# Substitutions in a minibinder against the repressor NsrR

The target was the HTH-type transcriptional repressor NsrR from Oscillibacter.

Target sequence: MLLTKETDYALRILRVLADEERATAAQLAQGEQIPQQFAYKILKKLEKGGIVRILRGADGGYILAAKLEQVSLFRLMQVMEEDSFISPCMNPDYQCPWCKAHGNTVCRAHINLTSIQKKLDQELEAHSLQEILFDG

Starting binder sequence: SPGKPIVYGLSDEELKELVKEKAGDSEDARYAVQYLINAKELALEGGPEYASLREVFAKDAIFIFEKLGQPEFVEAAKVLLNAQ

In silico complex, binder last:
Amino acid sequence: MLLTKETDYALRILRVLADEERATAAQLAQGEQIPQQFAYKILKKLEKGGIVRILRGADGGYILAAKLEQVSLFRLMQVMEEDSFISPCMNPDYQCPWCKAHGNTVCRAHINLTSIQKKLDQELEAHSLQEILFDG
Amino acid sequence: SPGKPIVYGLSDEELKELVKEKAGDSEDARYAVQYLINAKELALEGGPEYASLREVFAKDAIFIFEKLGQPEFVEAAKVLLNAQ
Repeated sequence: MLLTKETDYALRILRVLADEERATAAQLAQGEQIPQQFAYKILKKLEKGGIVRILRGADGGYILAAKLEQVSLFRLMQVMEEDSFISPCMNPDYQCPWCKAHGNTVCRAHINLTSIQKKLDQELEAHSLQEILFDG
Repeated sequence: SPGKPIVYGLSDEELKELVKEKAGDSEDARYAVQYLINAKELALEGGPEYASLREVFAKDAIFIFEKLGQPEFVEAAKVLLNAQ
């Protein structure tokens, strides 16, 4: 699946934080049907990526640190450490067994899939999280 | 690096003409220069989200230019492989 379960959970968390001033990881997990261990893991990635910020103090919690209109779906996937690869050979470190068996021949399928991958990545970049979560 | 003036000092059309002059107008040469141009575009205008695709285009260009015996364009592609 191109969008993983963790990315789906991240979208749910960000929707709640956009509607409320702040929420704790426990509140997000309970309210959004997210296993609590996943909520902590996702919030850590979102904080590292600059999308959320943890509030210091007695009541700890998370708020948005970025405007969702300025965060693309493509950027969210990168923050969640997820790729958009439509084929294993879109990974630059992948060694294709077919190419190896055929004398490292130029693969026409790879050529055409990289063109499709570029269009997909541009489409993912063109849609903000604000658009994805709230616009019709 | 030896590839920087080729990559950043030439327009896309100048780069296509240079590759045509040095490596010929084969199908592989046309793909290789287009991959070099795609990697350059992503290096200049893309964010970290495009790093994997930039690297794929750069590695594809390296592979083809090596087969074409074109070390200057291999070095140009290596500049783009290591961008960011």

All structures were computed, and every outcome came from a prediction of the interface, not a measurement.

## Round 1: E27Y+Y35F

Adding E27Y+Y35F was predicted to make binding far weaker than with the template (the best design so far, here the starting binder). Both positions lay in binder helix 3, where E27 had formed a salt bridge with target R108 and Y35 had rested against target I111. The variant lost a charge and a hydroxyl, and could not be placed reliably.

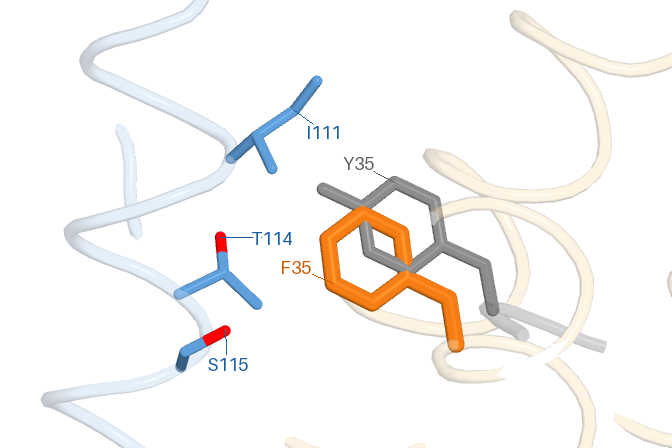
Y35F beside target I111, T114 and S115, with the old side chain gray, the new one orange and target residues blue. Only one of the repeated predictions is pictured each time, with dashes for its possible hydrogen bonds; the text goes by what most predictions agree on, which may be fewer bonds.

## Round 2: D28E+Y50L+V56T

D28E+Y50L+V56T made the modelled binder hold far less tightly. D28 had paired with target R108, while in binder helix 4, Y50 had covered target F74 and E125, and V56 target M90 and P92. Polar threonine may have suited that last, nonpolar patch poorly, but no dependable pose emerged.

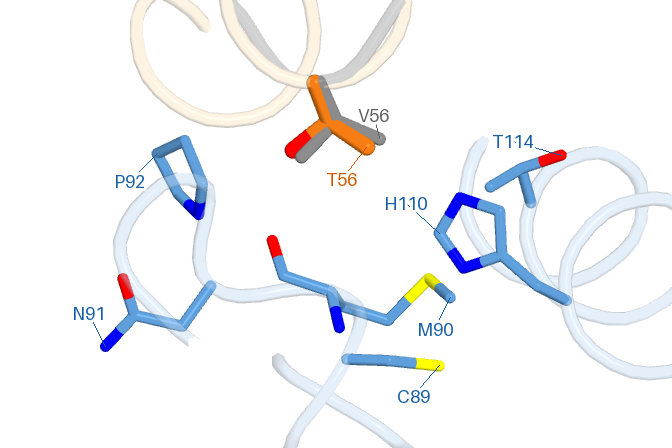
V56T overlaid on the template's pose, near target M90 and P92.

## Round 3: E49Y+K59Y+F63I

The complex bearing E49Y+K59Y+F63I was predicted to be looser. In binder helix 4, E49 had touched target F74 and Q78, K59 had bonded to target D93 and the P92 backbone, and F63 had lain along target loop N104–V106. Losing the lysine's charge or the phenyl ring could have mattered, although the new geometry was uncertain.

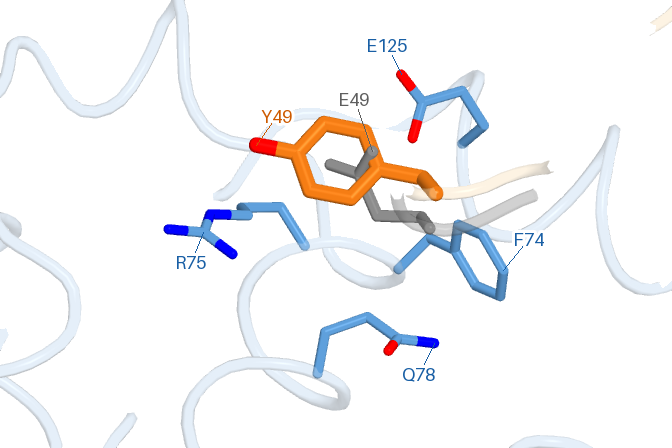
E49Y among target F74, R75, Q78 and E125.

## Round 4: E49K+F57Y

Introducing E49K+F57Y was expected to weaken binding. Lysine removed a negative charge near target E125, but put a positive one near target R75. F57 had nestled against target T114 and K118, where an added hydroxyl might fit badly. Without a trustworthy pose, the cause stayed open.

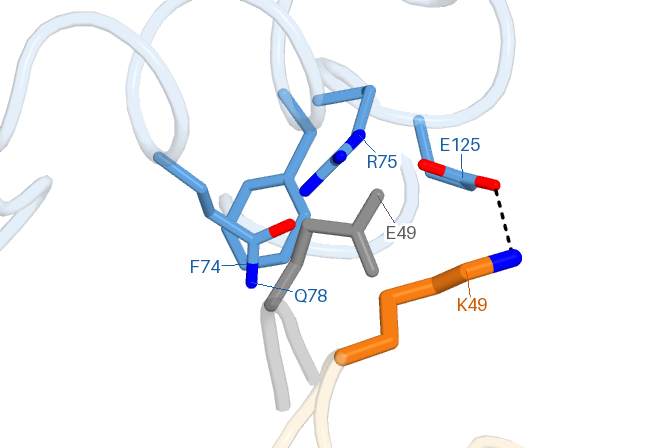
E49K among target F74, R75, Q78 and E125.

## Round 5: D60G

D60G alone loosened the binder's predicted grip. D60, in helix 4, had leaned on and hydrogen-bonded to target H110. The variant's placement was unresolved, but glycine lacks a side chain for that bond and tends to destabilize helices, and either could explain the loss.

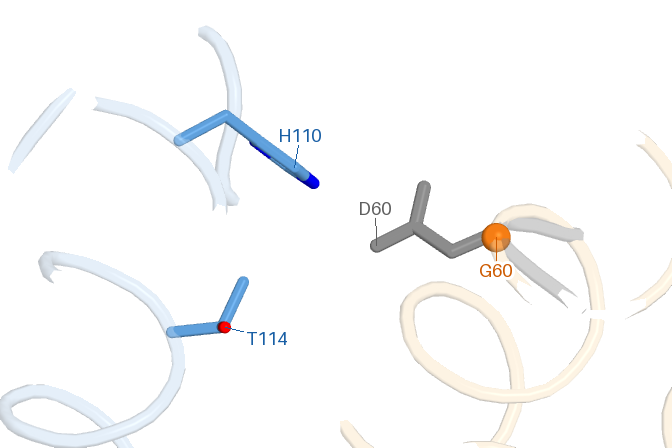
D60G overlaid on the template's pose, beside target H110 and T114.

## Round 6: S52N+F57K

With S52N+F57K, the computed complex was far looser and had no reliable pose. S52 had sat against target loop residues F85 and P92, where asparagine needed more room. Lysine replaced the binder's ring beside target K118, plausibly trading packing for repulsion. The starting binder remained the template.

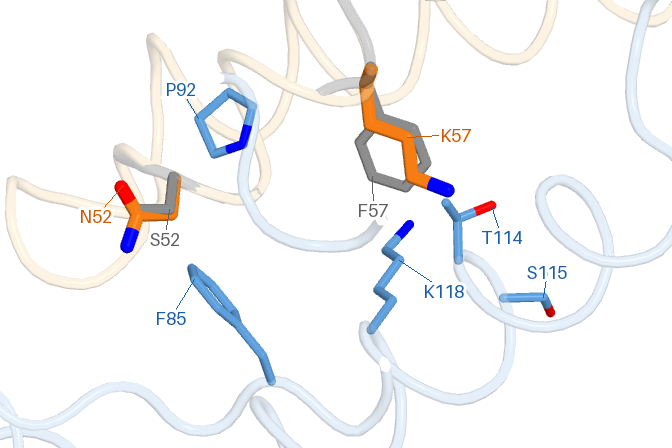
S52N+F57K overlaid on the template's pose, with target F85, P92, T114 and K118.

## Round 7: Y50H+E55K

Adding Y50H+E55K was predicted to tighten binding. The smaller H50 kept contact with target F74 but not E125, and K55 touched target P92 as E55 had. Binder D28 lost its salt bridge to target R108, so the contacts did not explain the gain. Both substitutions entered the template.

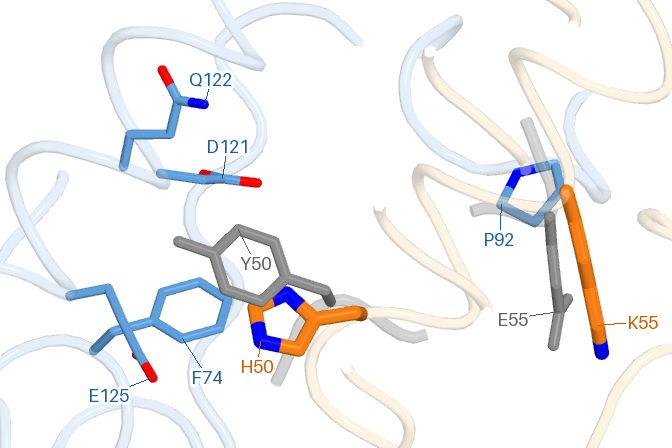
Y50H+E55K with target F74, P92 and E125.

## Round 8: E21K+Y35K+N38D

E21K+Y35K+N38D made the binder stick more tightly in the prediction. K35 still lay against target I111 and added hydrogen bonds to its backbone and to target T114 and S115. D38 turned simple contact with target K118 into a salt bridge, and binder I64 reached target V106. Position 21, in helix 2, made no lasting contact before or after, so the new polar bonds seemed the likelier cause. All three were carried forward.

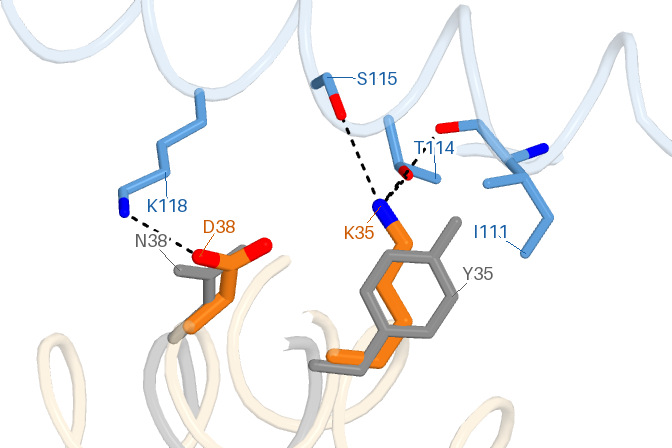
Y35K+N38D with target I111, T114, S115 and K118.

## Round 9: Y31M+K35Y

The modelled complex carrying Y31M+K35Y was far looser than the template's. Y31 had touched target R108 and I111, whereas M31 reached only I111. Restoring Y35 removed the lysine's hydrogen bonds, and binder I64 left target V106. This suggested a preference for a flexible polar residue at position 35, although M31 may have contributed.

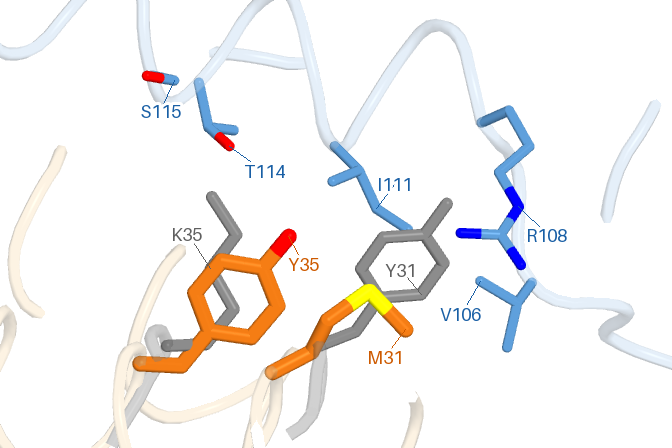
Y31M+K35Y with target R108, I111, T114 and S115.

## Round 10: E49Q+F63R

Introducing E49Q+F63R weakened predicted binding. Q49 preserved the contacts with target F74 and Q78, but R63 only grazed the target loop that F63 had covered. Lost aromatic packing was therefore the more plausible explanation.

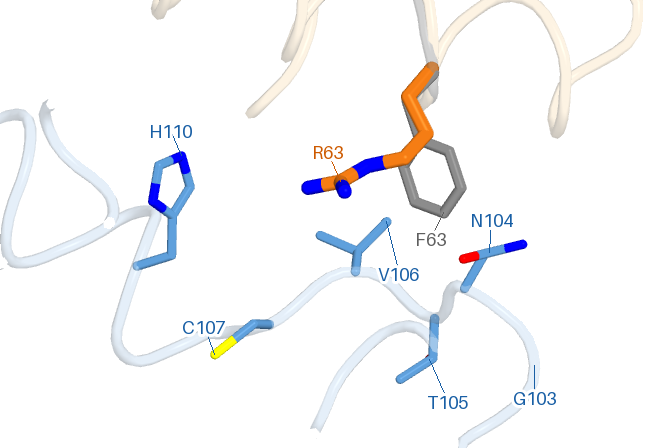
F63R beside target G103–C107 and H110.

## Round 11: S52F+F57D

S52F+F57D left the binder with a far weaker computed hold and no credible pose. Phenylalanine may have crowded target F85 and P92, while aspartate removed the ring against target T114 and K118. Variants with either charge at position 57 had now fared badly, though both also enlarged binder S52.

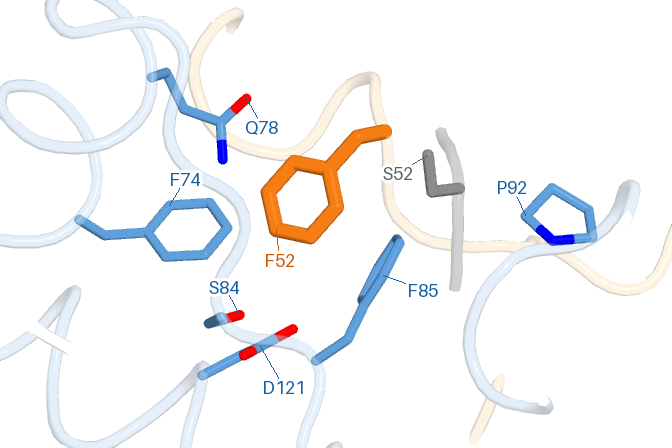
S52F overlaid on the template's pose, near target F74, F85 and P92.

## Round 12: H50Y+F63R

The complex with H50Y+F63R was expected to be looser. Y50 kept target F74 and added contacts with D121 and E125, including a hydrogen bond to the D121 backbone. However, R63 retained only N104 of the target loop, and binder K35 lost its bond to target S115. F63R was again implicated, though never tested alone.

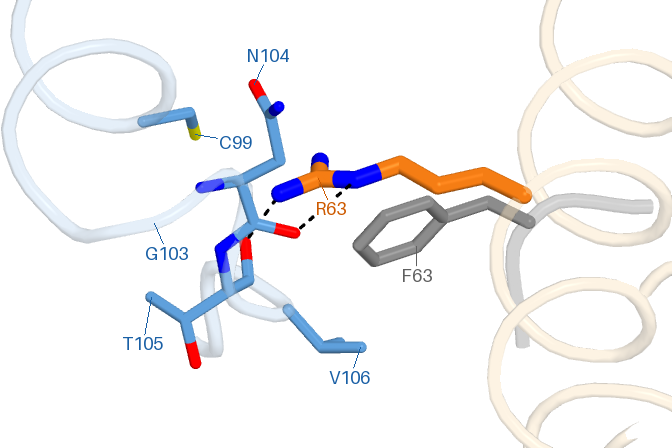
F63R beside target C99 and G103–V106.

## Round 13: D28Y

Adding D28Y made essentially no difference to predicted binding. D28 had only brushed target V106, whereas Y28 settled against it, as did binder K67. This extra contact apparently offered little, and the round 8 template was kept.

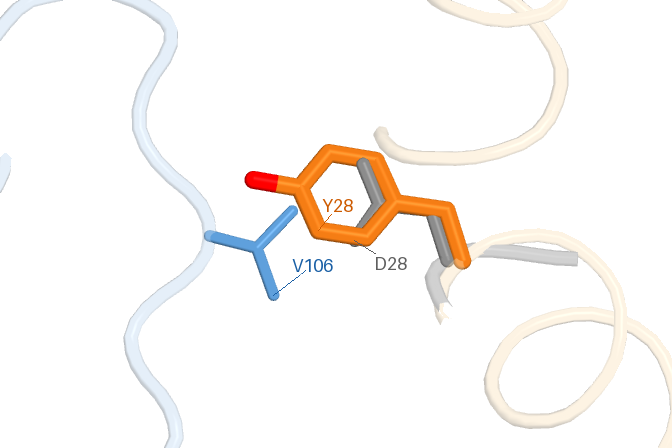
D28Y beside target V106.

## Round 14: E27R+D38R+F63L

E27R+D38R+F63L made the modelled binder adhere far less tightly. E27 and D38 had formed salt bridges with target R108 and K118, respectively, so arginines probably turned attraction into repulsion. Leucine also removed the ring from target loop N104–V106. The variant's own contacts could not be established.

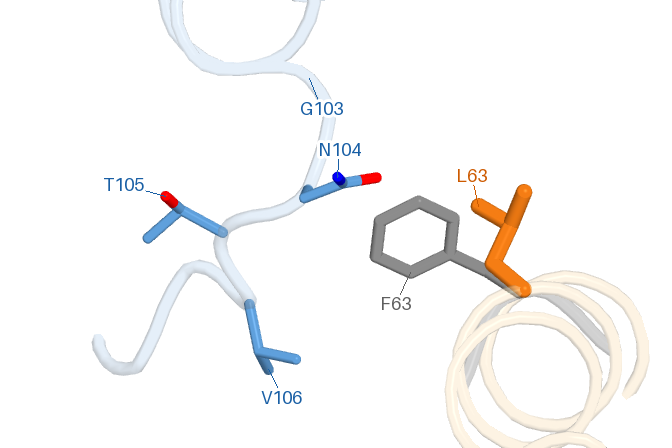
F63L overlaid on the template's pose, beside target G103–V106.

## Round 15: Y31I+E45K

The complex bearing Y31I+E45K was predicted to be tighter. I31 kept target I111 but not R108. In helix 3, K45 formed a salt bridge with target E125, where E45 had lacked a stable partner. Binder H50 also hydrogen-bonded to E125, and binder P48 met target Q78. These gains apparently outweighed the loss of K35's bonds to target S115 and the I111 backbone. The variant became the template.

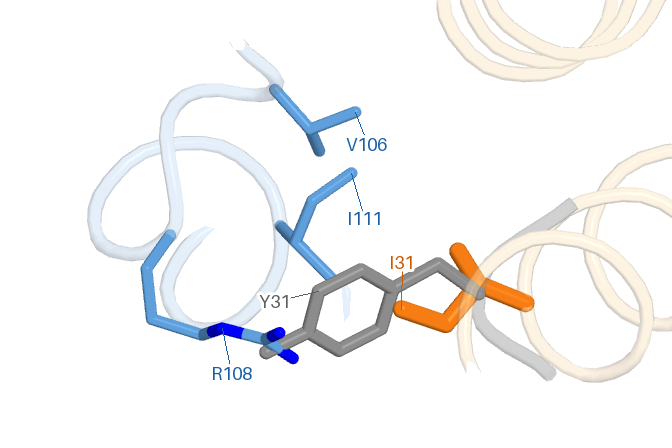
Y31I with target V106, R108 and I111.

## Round 16: K35Q

Adding K35Q strengthened computed binding. Q35 kept the hydrogen bond to target T114 and regained packing against target I111, although binder E49 came near the like-charged target E125. A shorter, neutral amide seemed to suit this partly nonpolar helix face, and the substitution was retained.

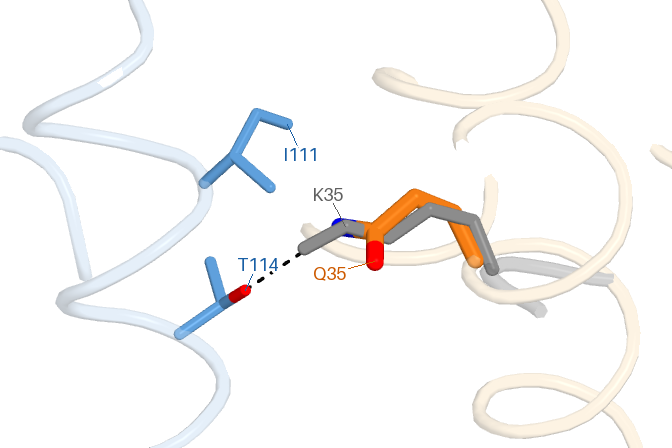
K35Q with target I111 and T114.

## The best design

The round 16 design, carrying E21K+Y31I+Y35Q+N38D+E45K+Y50H+E55K, ranked highest in the series. Its interface was modelled with confidence, and its predicted binding was far better than the starting binder's.

Final sequence: SPGKPIVYGLSDEELKELVKKKAGDSEDARIAVQQLIDAKELALKGGPEHASLRKVFAKDAIFIFEKLGQPEFVEAAKVLLNAQ

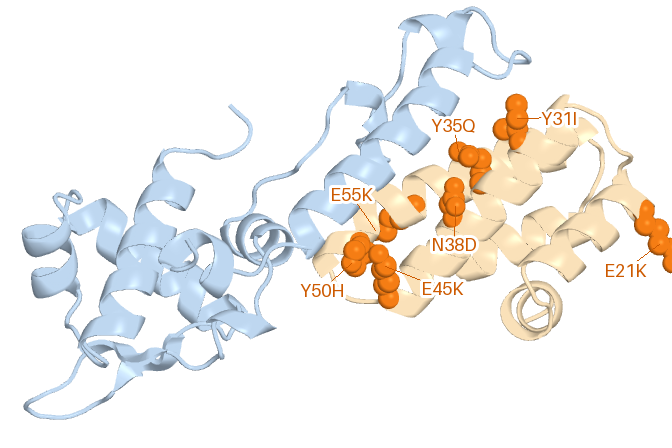
The final complex, with the target pale blue, the binder pale orange and side chains differing from the start as orange spheres.

## What the predictions favored

Along binder helix 3, the predictions favored complementary charges: acids at position 27 for target R108 and at 38 and 41 for target K118, and lysine at 45 for target E125. Against target I111, isoleucine served at 31, alongside a flexible hydrogen-bonding residue at 35 that reached target T114. Glutamine over lysine there was the only improvement isolated by a single substitution.

Along binder helix 4, they favored D60 for target H110 and, on evidence from combined substitutions, phenylalanines at 57 for target T114 and K118 and at 63 for target loop N104–V106. The best design also placed H50 against target F74 and E125, and surrounded target P92 with small S52, nonpolar V56 and lysines at 55 and 59.

The predictions disfavored glycine at 60, and combinations that put positive charges opposite target R108 and K118, replaced F57 or F63, enlarged S52 or restored Y35. Extra contact alone, as with D28Y, brought no predicted benefit.